A minibinder for a SUKH-3 domain protein, mutation by mutation

The target was a SUKH-3 domain-containing protein from Actinomycetes. Its site was a patch of strands and loops, with hydrophobic side chains bordered by polar and charged ones. The binder was a helical protein of 63 residues.

The target sequence: MDLDVSSESRAALAAQGWTKDRSVDVSALIGRLEAVGFRVDDWMRGVLGSLVGIRVSPVNEDGVNFQNGDPFVVDPLAIGVRHFSEARELQDRFKVTFCPLGWWLCRSHVYFSTEGPVVASLPGVIWHVGSTLSEAIDMMLLGNRPLVRLLSEDGMESRDF

The starting binder: MPSKETLKRIMKKIFEHLDIDDEEELEEFEEMIDNEDNPKKRLEKFFEAVLKLMRKYSRRRRR

Predicted starting complex, target first:
Amino acid sequence: MDLDVSSESRAALAAQGWTKDRSVDVSALIGRLEAVGFRVDDWMRGVLGSLVGIRVSPVNEDGVNFQNGDPFVVDPLAIGVRHFSEARELQDRFKVTFCPLGWWLCRSHVYFSTEGPVVASLPGVIWHVGSTLSEAIDMMLLGNRPLVRLLSEDGMESRDF
Amino acid sequence: MPSKETLKRIMKKIFEHLDIDDEEELEEFEEMIDNEDNPKKRLEKFFEAVLKLMRKYSRRRRR
């Protein structure tokens, strides 16, 4: 699966063994995600097959937008199996179908969607990581724009940002 | 705009999520929130505190 990421992000992924032809067997992983309630379409399966097991440190940890020393880690089972209620709330708020992807900034749980949006969730806080998967990967690896910060609790709706 | 109570509750949950057991640091955050009466400035201080926690408790060298 080819990713429309920047040349810097592509080089960082490649350094960790990623190629556009990477395809890991994710059938058992998807079966477990679906058993807890996730709906994984064919495009999402392609994304997971391309990325599962990838761990990429950020290219520049000392960015002016925010300091980002946390790797992007593709491990959907580590978060998805225990956090379906979190994903349901995010799906309701953003009106998309989310699939778990892995961890990022401060052990936030990253979810991606076929509709485009990618978010990372902490208790009470949501990072809008990108409007597409490729944009979100660039954000997580390069820190190339300010974090879009949302509150998900009490008196704040995601639309307030 | 979120209330002072809401921001303090969220920060406590973030501390738990990050396994932070530094009660003095949480109390300093709570005092900062209690002392800022402007809701927009208070929200900005909350997010700056979250970013500070990310820098301090990042595990980047071990990952």

All structures and outcomes here are model predictions, so experiments might tell a different story.

At the outset, the binder's first helix lay along target residues 122 to 124 and reached Cys106 and Arg107. Its third helix covered target Leu105, Val125, Trp127 and residues 149 to 151. Each variant was made from the best design so far, the parent, and compared with it. Mutations always refer to the binder.

We begin in the first helix, with lysine in place of Arg9 and leucine in place of Ile14. Arg9 had grazed target Glu153, and Ile14 target Pro123 and Val125. The pair was predicted to be neutral, and the parent stayed. Leu14 packed against target Leu122, Pro123 and Val125, and binder Tyr57 gained contacts, but binder Val50 and Ser58 lost theirs. Gains and losses may have cancelled.

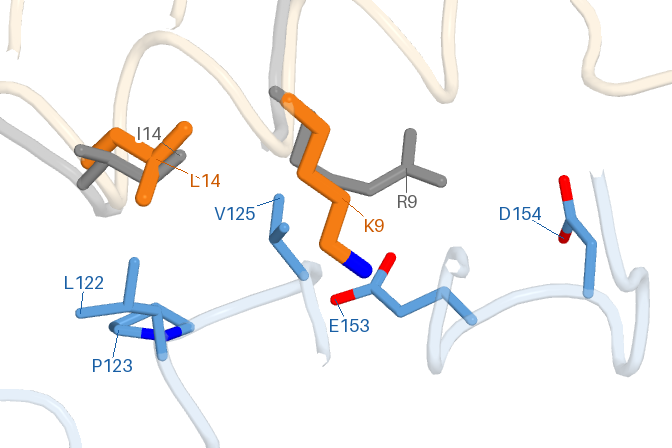
Leu14 and Lys9 near target Leu122, Pro123, Val125 and Glu153, with old side chains gray, new ones orange and target residues blue. Dashes in these pictures mark polar contacts in a single prediction; the description keeps to bonds found in a majority of the models.

In the third helix came alanine in place of Arg55, which had rested on target Gln67. The modelled interface was essentially unchanged. Alanine still touched Gln67, so the long, charged side chain seemed dispensable here.

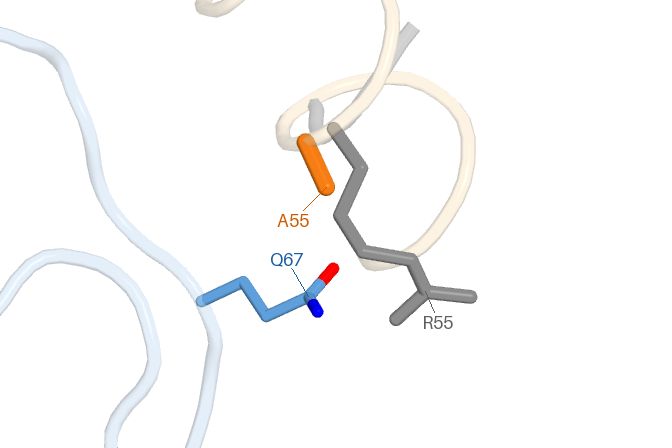
Alanine in place of Arg55, beside target Gln67.

Another variant had tyrosine in place of Pro2 and glutamine in place of Ile10. Pro2, in the opening loop, had touched target Leu151 and Met156, and Ile10 target Gly124 and Glu153. This variant was less likely to bind, by the model, and was dropped. It could not be placed reliably on the target. A polar amide may suit the packing at position 10 poorly, though the tyrosine could also have been responsible.

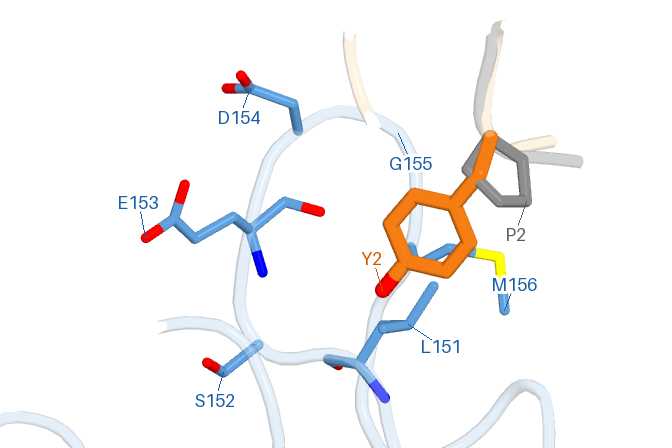
Tyrosine in place of Pro2, laid onto the parent's pose, near target Leu151 through Met156.

Next was glutamate in place of Asp19, a loop residue that formed a salt bridge with target Arg107. The mutation was predicted to be tolerated, without gain. The longer acid made no lasting contact, suggesting that this bridge contributed little.

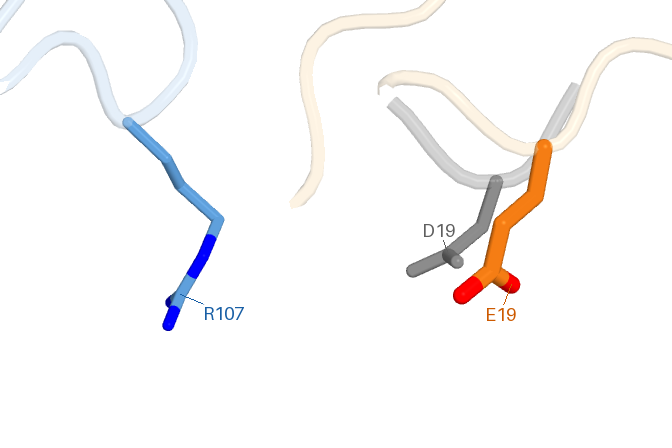
Glutamate in place of Asp19, with target Arg107.

Then came glutamine in place of Pro2, which lay against target Leu151 and Met156, and lysine in place of Glu48, which had no stable partner. Expected affinity stayed about level. Gln2 kept only the Leu151 contact, and Lys48 remained free. Proline was evidently not essential, and the charge reversal lay outside the interface.

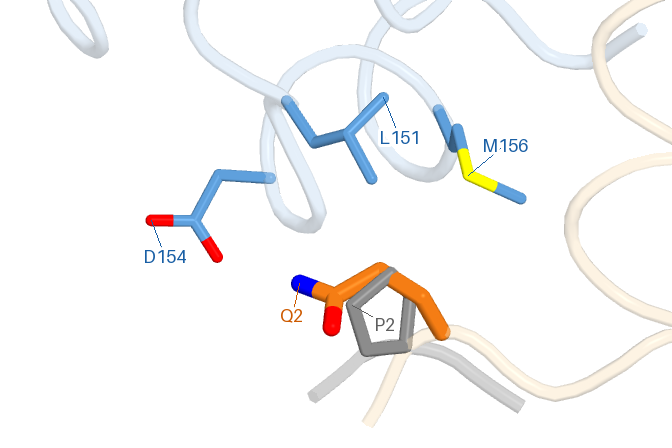
Glutamine in place of Pro2, near target Leu151, Asp154 and Met156.

A broader variant had lysine in place of Leu18, isoleucine in place of Asp19, arginine in place of Phe47 and isoleucine in place of Leu51. On the target, Leu18 had touched Cys106, Asp19 had paired with Arg107, Phe47 had covered Val125, Arg149, Leu150 and Leu151, and Leu51 had brushed Leu147. The combination was predicted to be deleterious and was discarded. No dependable pose emerged. Burying charge is costly, which made Lys18 and Arg47 plausible culprits, though neither was tested alone.

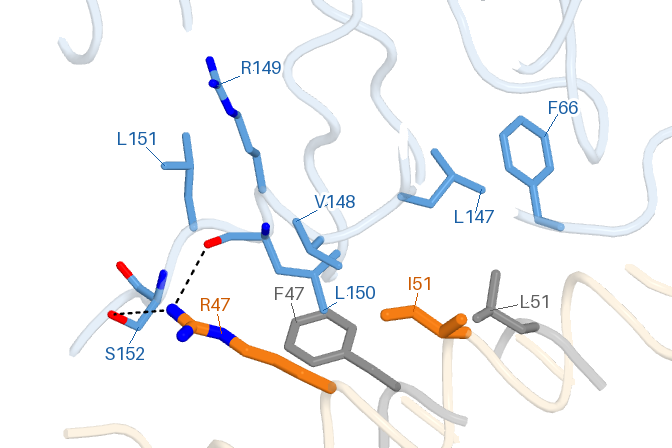
Arg47 and Ile51 near target Phe66 and Leu147 through Ser152.

With tryptophan in place of Leu51, the residue that skimmed target Leu147, the predicted effect was neutral. The big ring reached target Phe66 and Leu105, while binder Arg55 lost target Gln67. There was apparently room for bulk here, but no net reward.

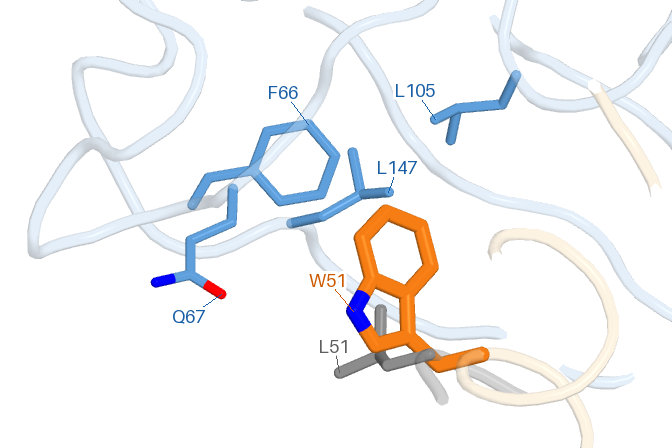
Tryptophan in place of Leu51, among target Phe66, Gln67, Leu105 and Leu147.

The same lightly engaged position was then given alanine in place of Leu51, together with tyrosine in place of Arg63, the unengaged final residue. By the model, binding was about as likely as before. Neither new residue held the target. Binder Lys13 lost its salt bridge to target Glu153, and binder Val50 left target Trp127. Those contacts, like side-chain size at position 51, seemed to matter little.

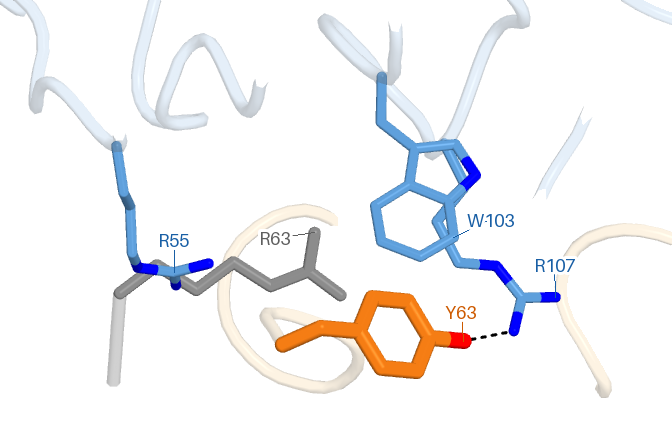
Tyrosine in place of Arg63, with the old binder laid onto the new pose, near target Arg55, Trp103 and Arg107.

Another combination put arginine in place of Lys13, methionine in place of Leu43, alanine in place of Phe47 and tyrosine in place of Arg60. Lys13 had contacted target Pro123 and Glu153, Leu43 target Leu151, and Phe47 the patch around target Val125 and Leu150, while Arg60 had been free. These mutations were expected to reduce affinity and were not kept. The model found no convincing arrangement for the complex. Removing the ring at position 47 may have left hydrophobic surface uncovered, but the other mutations could have contributed.

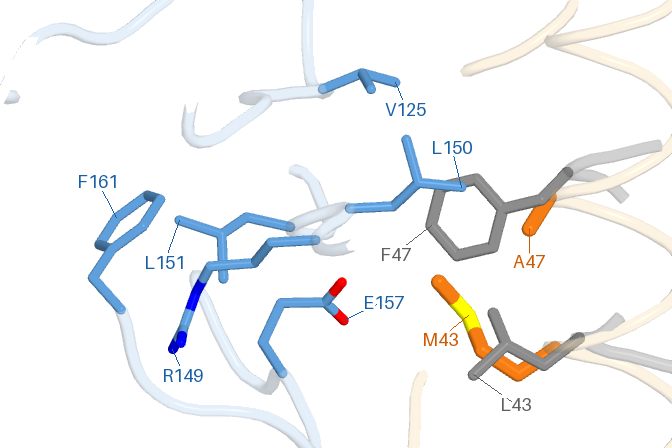
Ala47 and Met43 near target Val125 and Arg149 through Leu151.

Glutamine in place of Arg60, which had no regular partner late in the third helix, was predicted to make little difference. Glutamine found no partner either, as befitted a position away from the target.

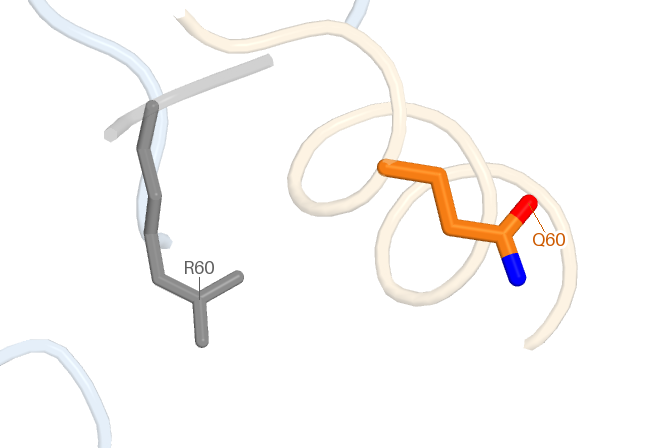
Glutamine in place of Arg60, with the old binder laid onto the new pose and no target residue close enough to draw.

Then we had tryptophan in place of Ile14 and isoleucine in place of Met54. Ile14 had only skirted target Pro123 and Val125, whereas Met54 sat on target Leu105, Cys106 and Trp127. The modelled interface neither improved nor deteriorated. Ile54 kept the same partners. Trp14 packed on target Leu122, Pro123, Val125 and Trp127 and hydrogen-bonded to the Pro123 backbone, while binder Phe46 lost target Leu151. A richer set of contacts did not guarantee a better design.

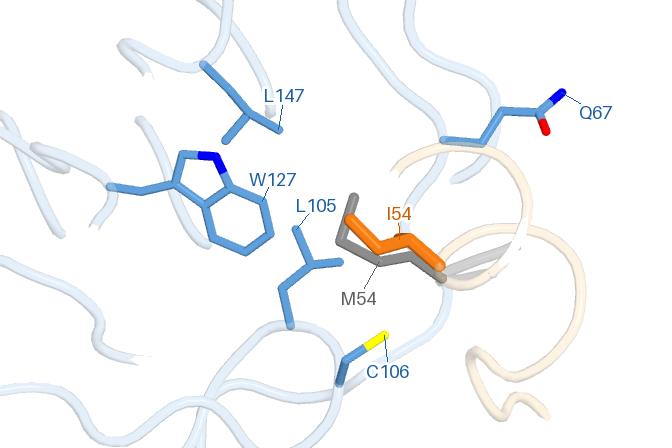
Isoleucine in place of Met54, near target Leu105, Cys106 and Trp127.

At the tail, glutamine in place of Arg63, a residue with no settled contact, was also predicted to be neutral. It too stayed clear of the target, and the starting design remained the parent.

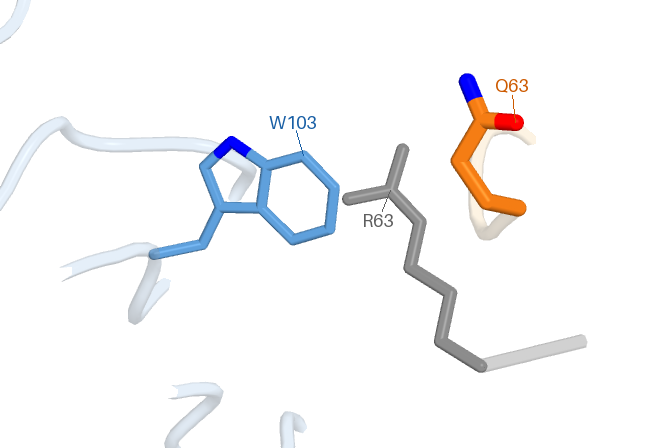
Glutamine in place of Arg63, with the old binder laid onto the new pose, near target Trp103.

Next came tryptophan in place of Phe47, the third-helix ring lying on target Val125, Arg149, Leu150 and Leu151. This was expected to enhance affinity greatly, and the variant became the parent. Tryptophan kept the same partners, but the pose shifted. Binder Ser58 gained a hydrogen bond to the backbone of target Gly69, binder Ile10 and Lys13 let go of target Glu153, and binder Val50 left target Trp127. The contacts alone did not explain so large a gain; perhaps the broader ring filled this mostly hydrophobic patch more completely.

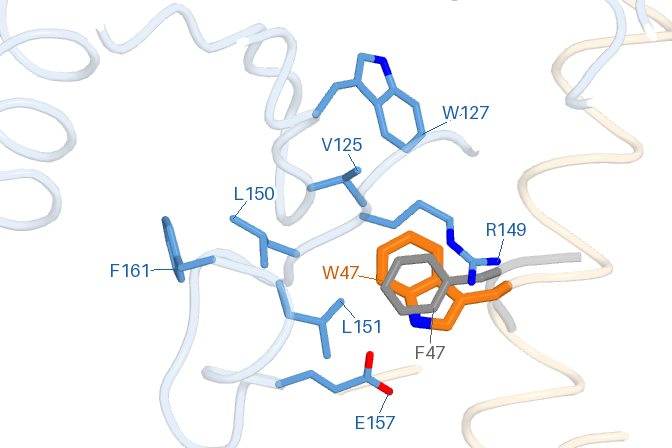
Tryptophan in place of Phe47, among target Val125, Trp127 and Arg149 through Leu151.

On that parent came lysine in place of Ile14, tryptophan in place of His17, serine in place of Phe46 and glutamine in place of Arg55. Ile14 had lightly touched target Leu122, Pro123 and Val125. His17 had hydrogen-bonded to the backbone of target Cys106 and Arg107 and packed against Arg107, Leu122 and Pro123. Phe46 had lain on target Leu151, and Arg55 had bonded to target Gln67. The set was predicted to be severely damaging and was rejected. No trustworthy pose remained. Charge at position 14, crowding at 17 and lost packing at 46 were all possible causes.

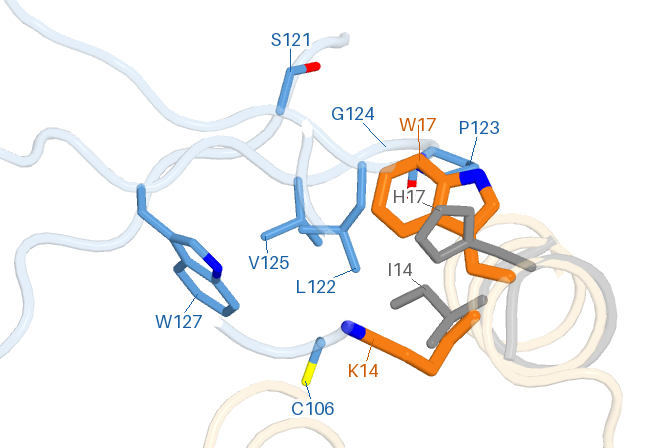
Trp17 and Lys14, laid onto the parent's pose, near target Cys106, Ser121 through Val125, and Trp127.

The next variant put leucine in place of Arg9 and leucine in place of Arg61, neither arginine having a stable contact. The modelled interface deteriorated, so the parent was retained. Leu9 stayed free, and Leu61 packed against target Arg107, which did not account for the decline. Losing positive charge near the target's acidic loops was one possibility.

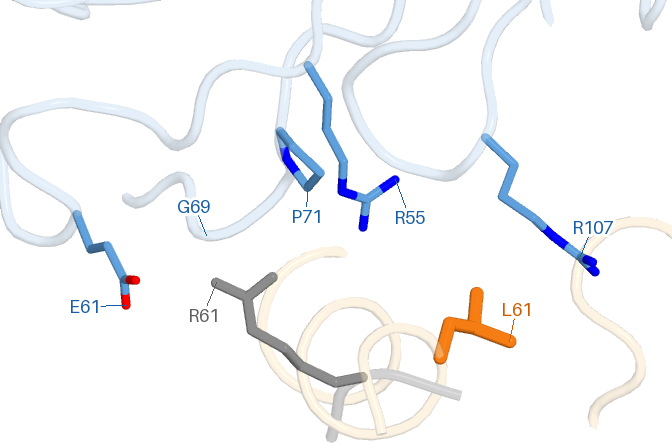
Leucine in place of Arg61, near target Arg55, Glu61, Gly69, Pro71 and Arg107.

Then came arginine in place of Thr6, phenylalanine in place of His17, tryptophan in place of Leu18 and glutamine in place of Ser58. Thr6 had been unengaged, His17 had sat between target Arg107, Leu122 and Pro123, Leu18 had touched target Cys106, and Ser58 had hydrogen-bonded to target Gly69 and Asp70. Together they were predicted to be highly advantageous, making this the new parent.

The pose shifted again. Arg6 hydrogen-bonded to the backbone of target Ser152 and Glu153, and both it and binder Arg9 formed salt bridges with target Asp154 and Glu157. Phe17 gave up the bonds to the target backbone but reached target Phe161. Trp18 bonded to the backbone of target Cys106 and extended to Leu122, while Gln58 bonded to target Asp70 and the Gln67 backbone. Binder Asp19 lost its salt bridge, and binder Lys13 left target Pro123. Matching charges and broader aromatic packing probably both helped, but no single mutation could be credited.

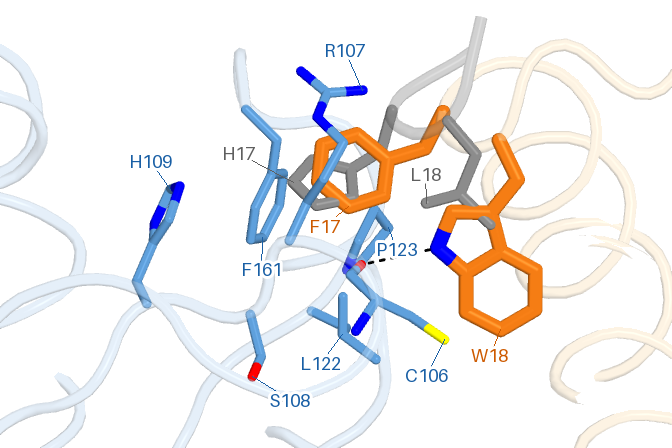
Phe17 and Trp18 near target Cys106, Arg107, His109, Leu122, Pro123 and Phe161.

This was followed by leucine in place of Ile14, which still only grazed target Pro123 and Val125, and tyrosine in place of Phe17, which packed on target Arg107, Leu122, Pro123 and Phe161. The pair was predicted to be beneficial and was carried forward. Leu14 settled on target Pro123. Tyr17 kept the ring's packing and added hydrogen bonds to target His109 and the Arg107 backbone, and binder Arg6 gained one to target Ser152. The hydroxyl was an attractive explanation, since Leu14 had appeared earlier in a neutral variant, though on a different parent.

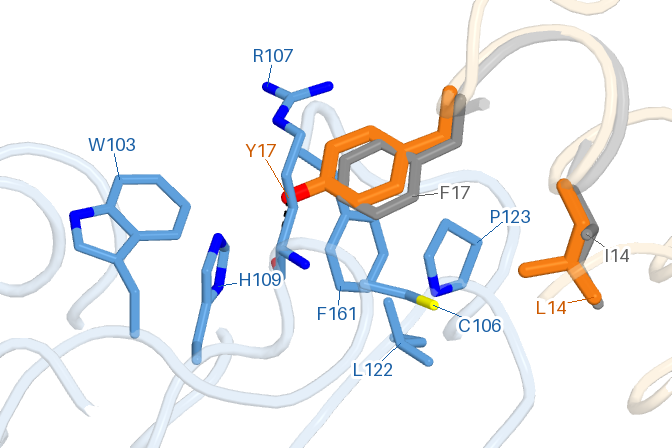
Tyr17 and Leu14 near target Arg107, His109, Leu122, Pro123 and Phe161.

A further variant had methionine in place of Lys13, phenylalanine in place of Tyr17, phenylalanine in place of Trp18 and lysine in place of Arg61. Lys13 had rested on target Glu157, and Arg61 had paired with target Asp70. Tyr17 had hydrogen-bonded to target His109 and Arg107, and Trp18 to target Cys106. The model made this variant less likely to bind, and it was set aside. Met13 added packing on target Pro123, and Lys61 kept the salt bridge. Both phenylalanines preserved the packing but lost the side-chain hydrogen bonds, and binder Arg6 lost one to target Ser152. The polar groups on those rings therefore seemed useful, though they were not tested separately.

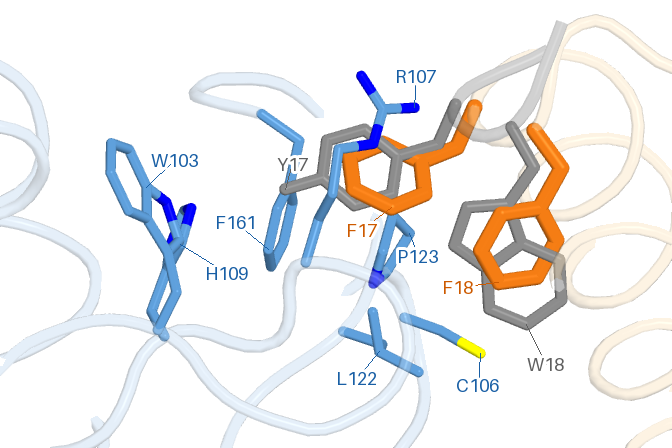
Phe17 and Phe18 near target Cys106, Arg107, His109, Leu122, Pro123 and Phe161.

We then come to histidine in place of Arg6 and phenylalanine in place of Lys13. Arg6 had engaged target Ser152, Glu153, Asp154 and Glu157, and Lys13 had leaned on Glu157. The pair was expected to reduce affinity sharply and was not adopted. Neither new residue held the target, and the pose moved. Binder Ile10, Leu14 and Tyr17 lost target Glu157, Pro123 and Phe161, respectively. Histidine is shorter than arginine and mostly uncharged, so the first helix may have lost its anchor, although Phe13 also removed a positive charge.

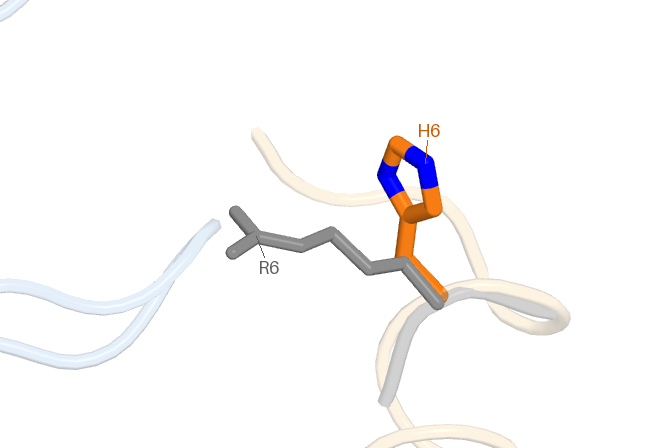
Histidine in place of Arg6, with the old binder laid onto the new pose and no target residue close enough to draw.

The best design overall thus carried Arg6, Leu14, Tyr17, Trp18, Trp47 and Gln58. It had a confidently modelled interface and was predicted to be far more likely to bind than the start.

Its sequence: MPSKERLKRIMKKLFEYWDIDDEEELEEFEEMIDNEDNPKKRLEKFWEAVLKLMRKYQRRRRR

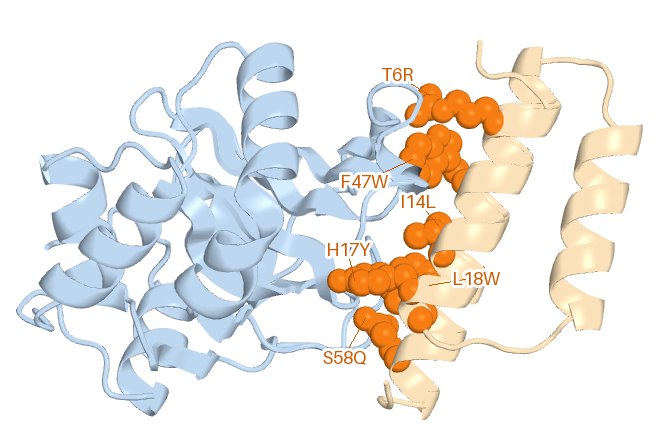
The final complex, with the target pale blue, the binder pale orange and side chains that differ from the start as orange spheres.

So what did this target want? The predictions favored a large aromatic at binder position 47, over target Val125, Trp127 and residues 149 to 151. Tryptophan there was the only gain traced to a single mutation. On evidence from combined mutations, they also favored hydrogen-bonding rings at positions 17 and 18: tyrosine toward target Arg107 and His109, and tryptophan toward target Cys106. Long, positive side chains at positions 6 and 9 suited target Asp154 and Glu157. Hydrophobic residues at 10, 14, 46 and 54 completed the packing, while Gln58 and Arg61 met the target loop around Asp70.

Binder positions 19, 48, 51, 55, 60 and 63 tolerated the changes seen in neutral variants, with no predicted gain. The things to avoid, all inferred from variants with several mutations, were charge at hydrophobic positions 14, 18 and 47, a small side chain at 47, rings without hydrogen-bonding groups at 17 and 18, and the loss of positive charge facing the target's acidic residues.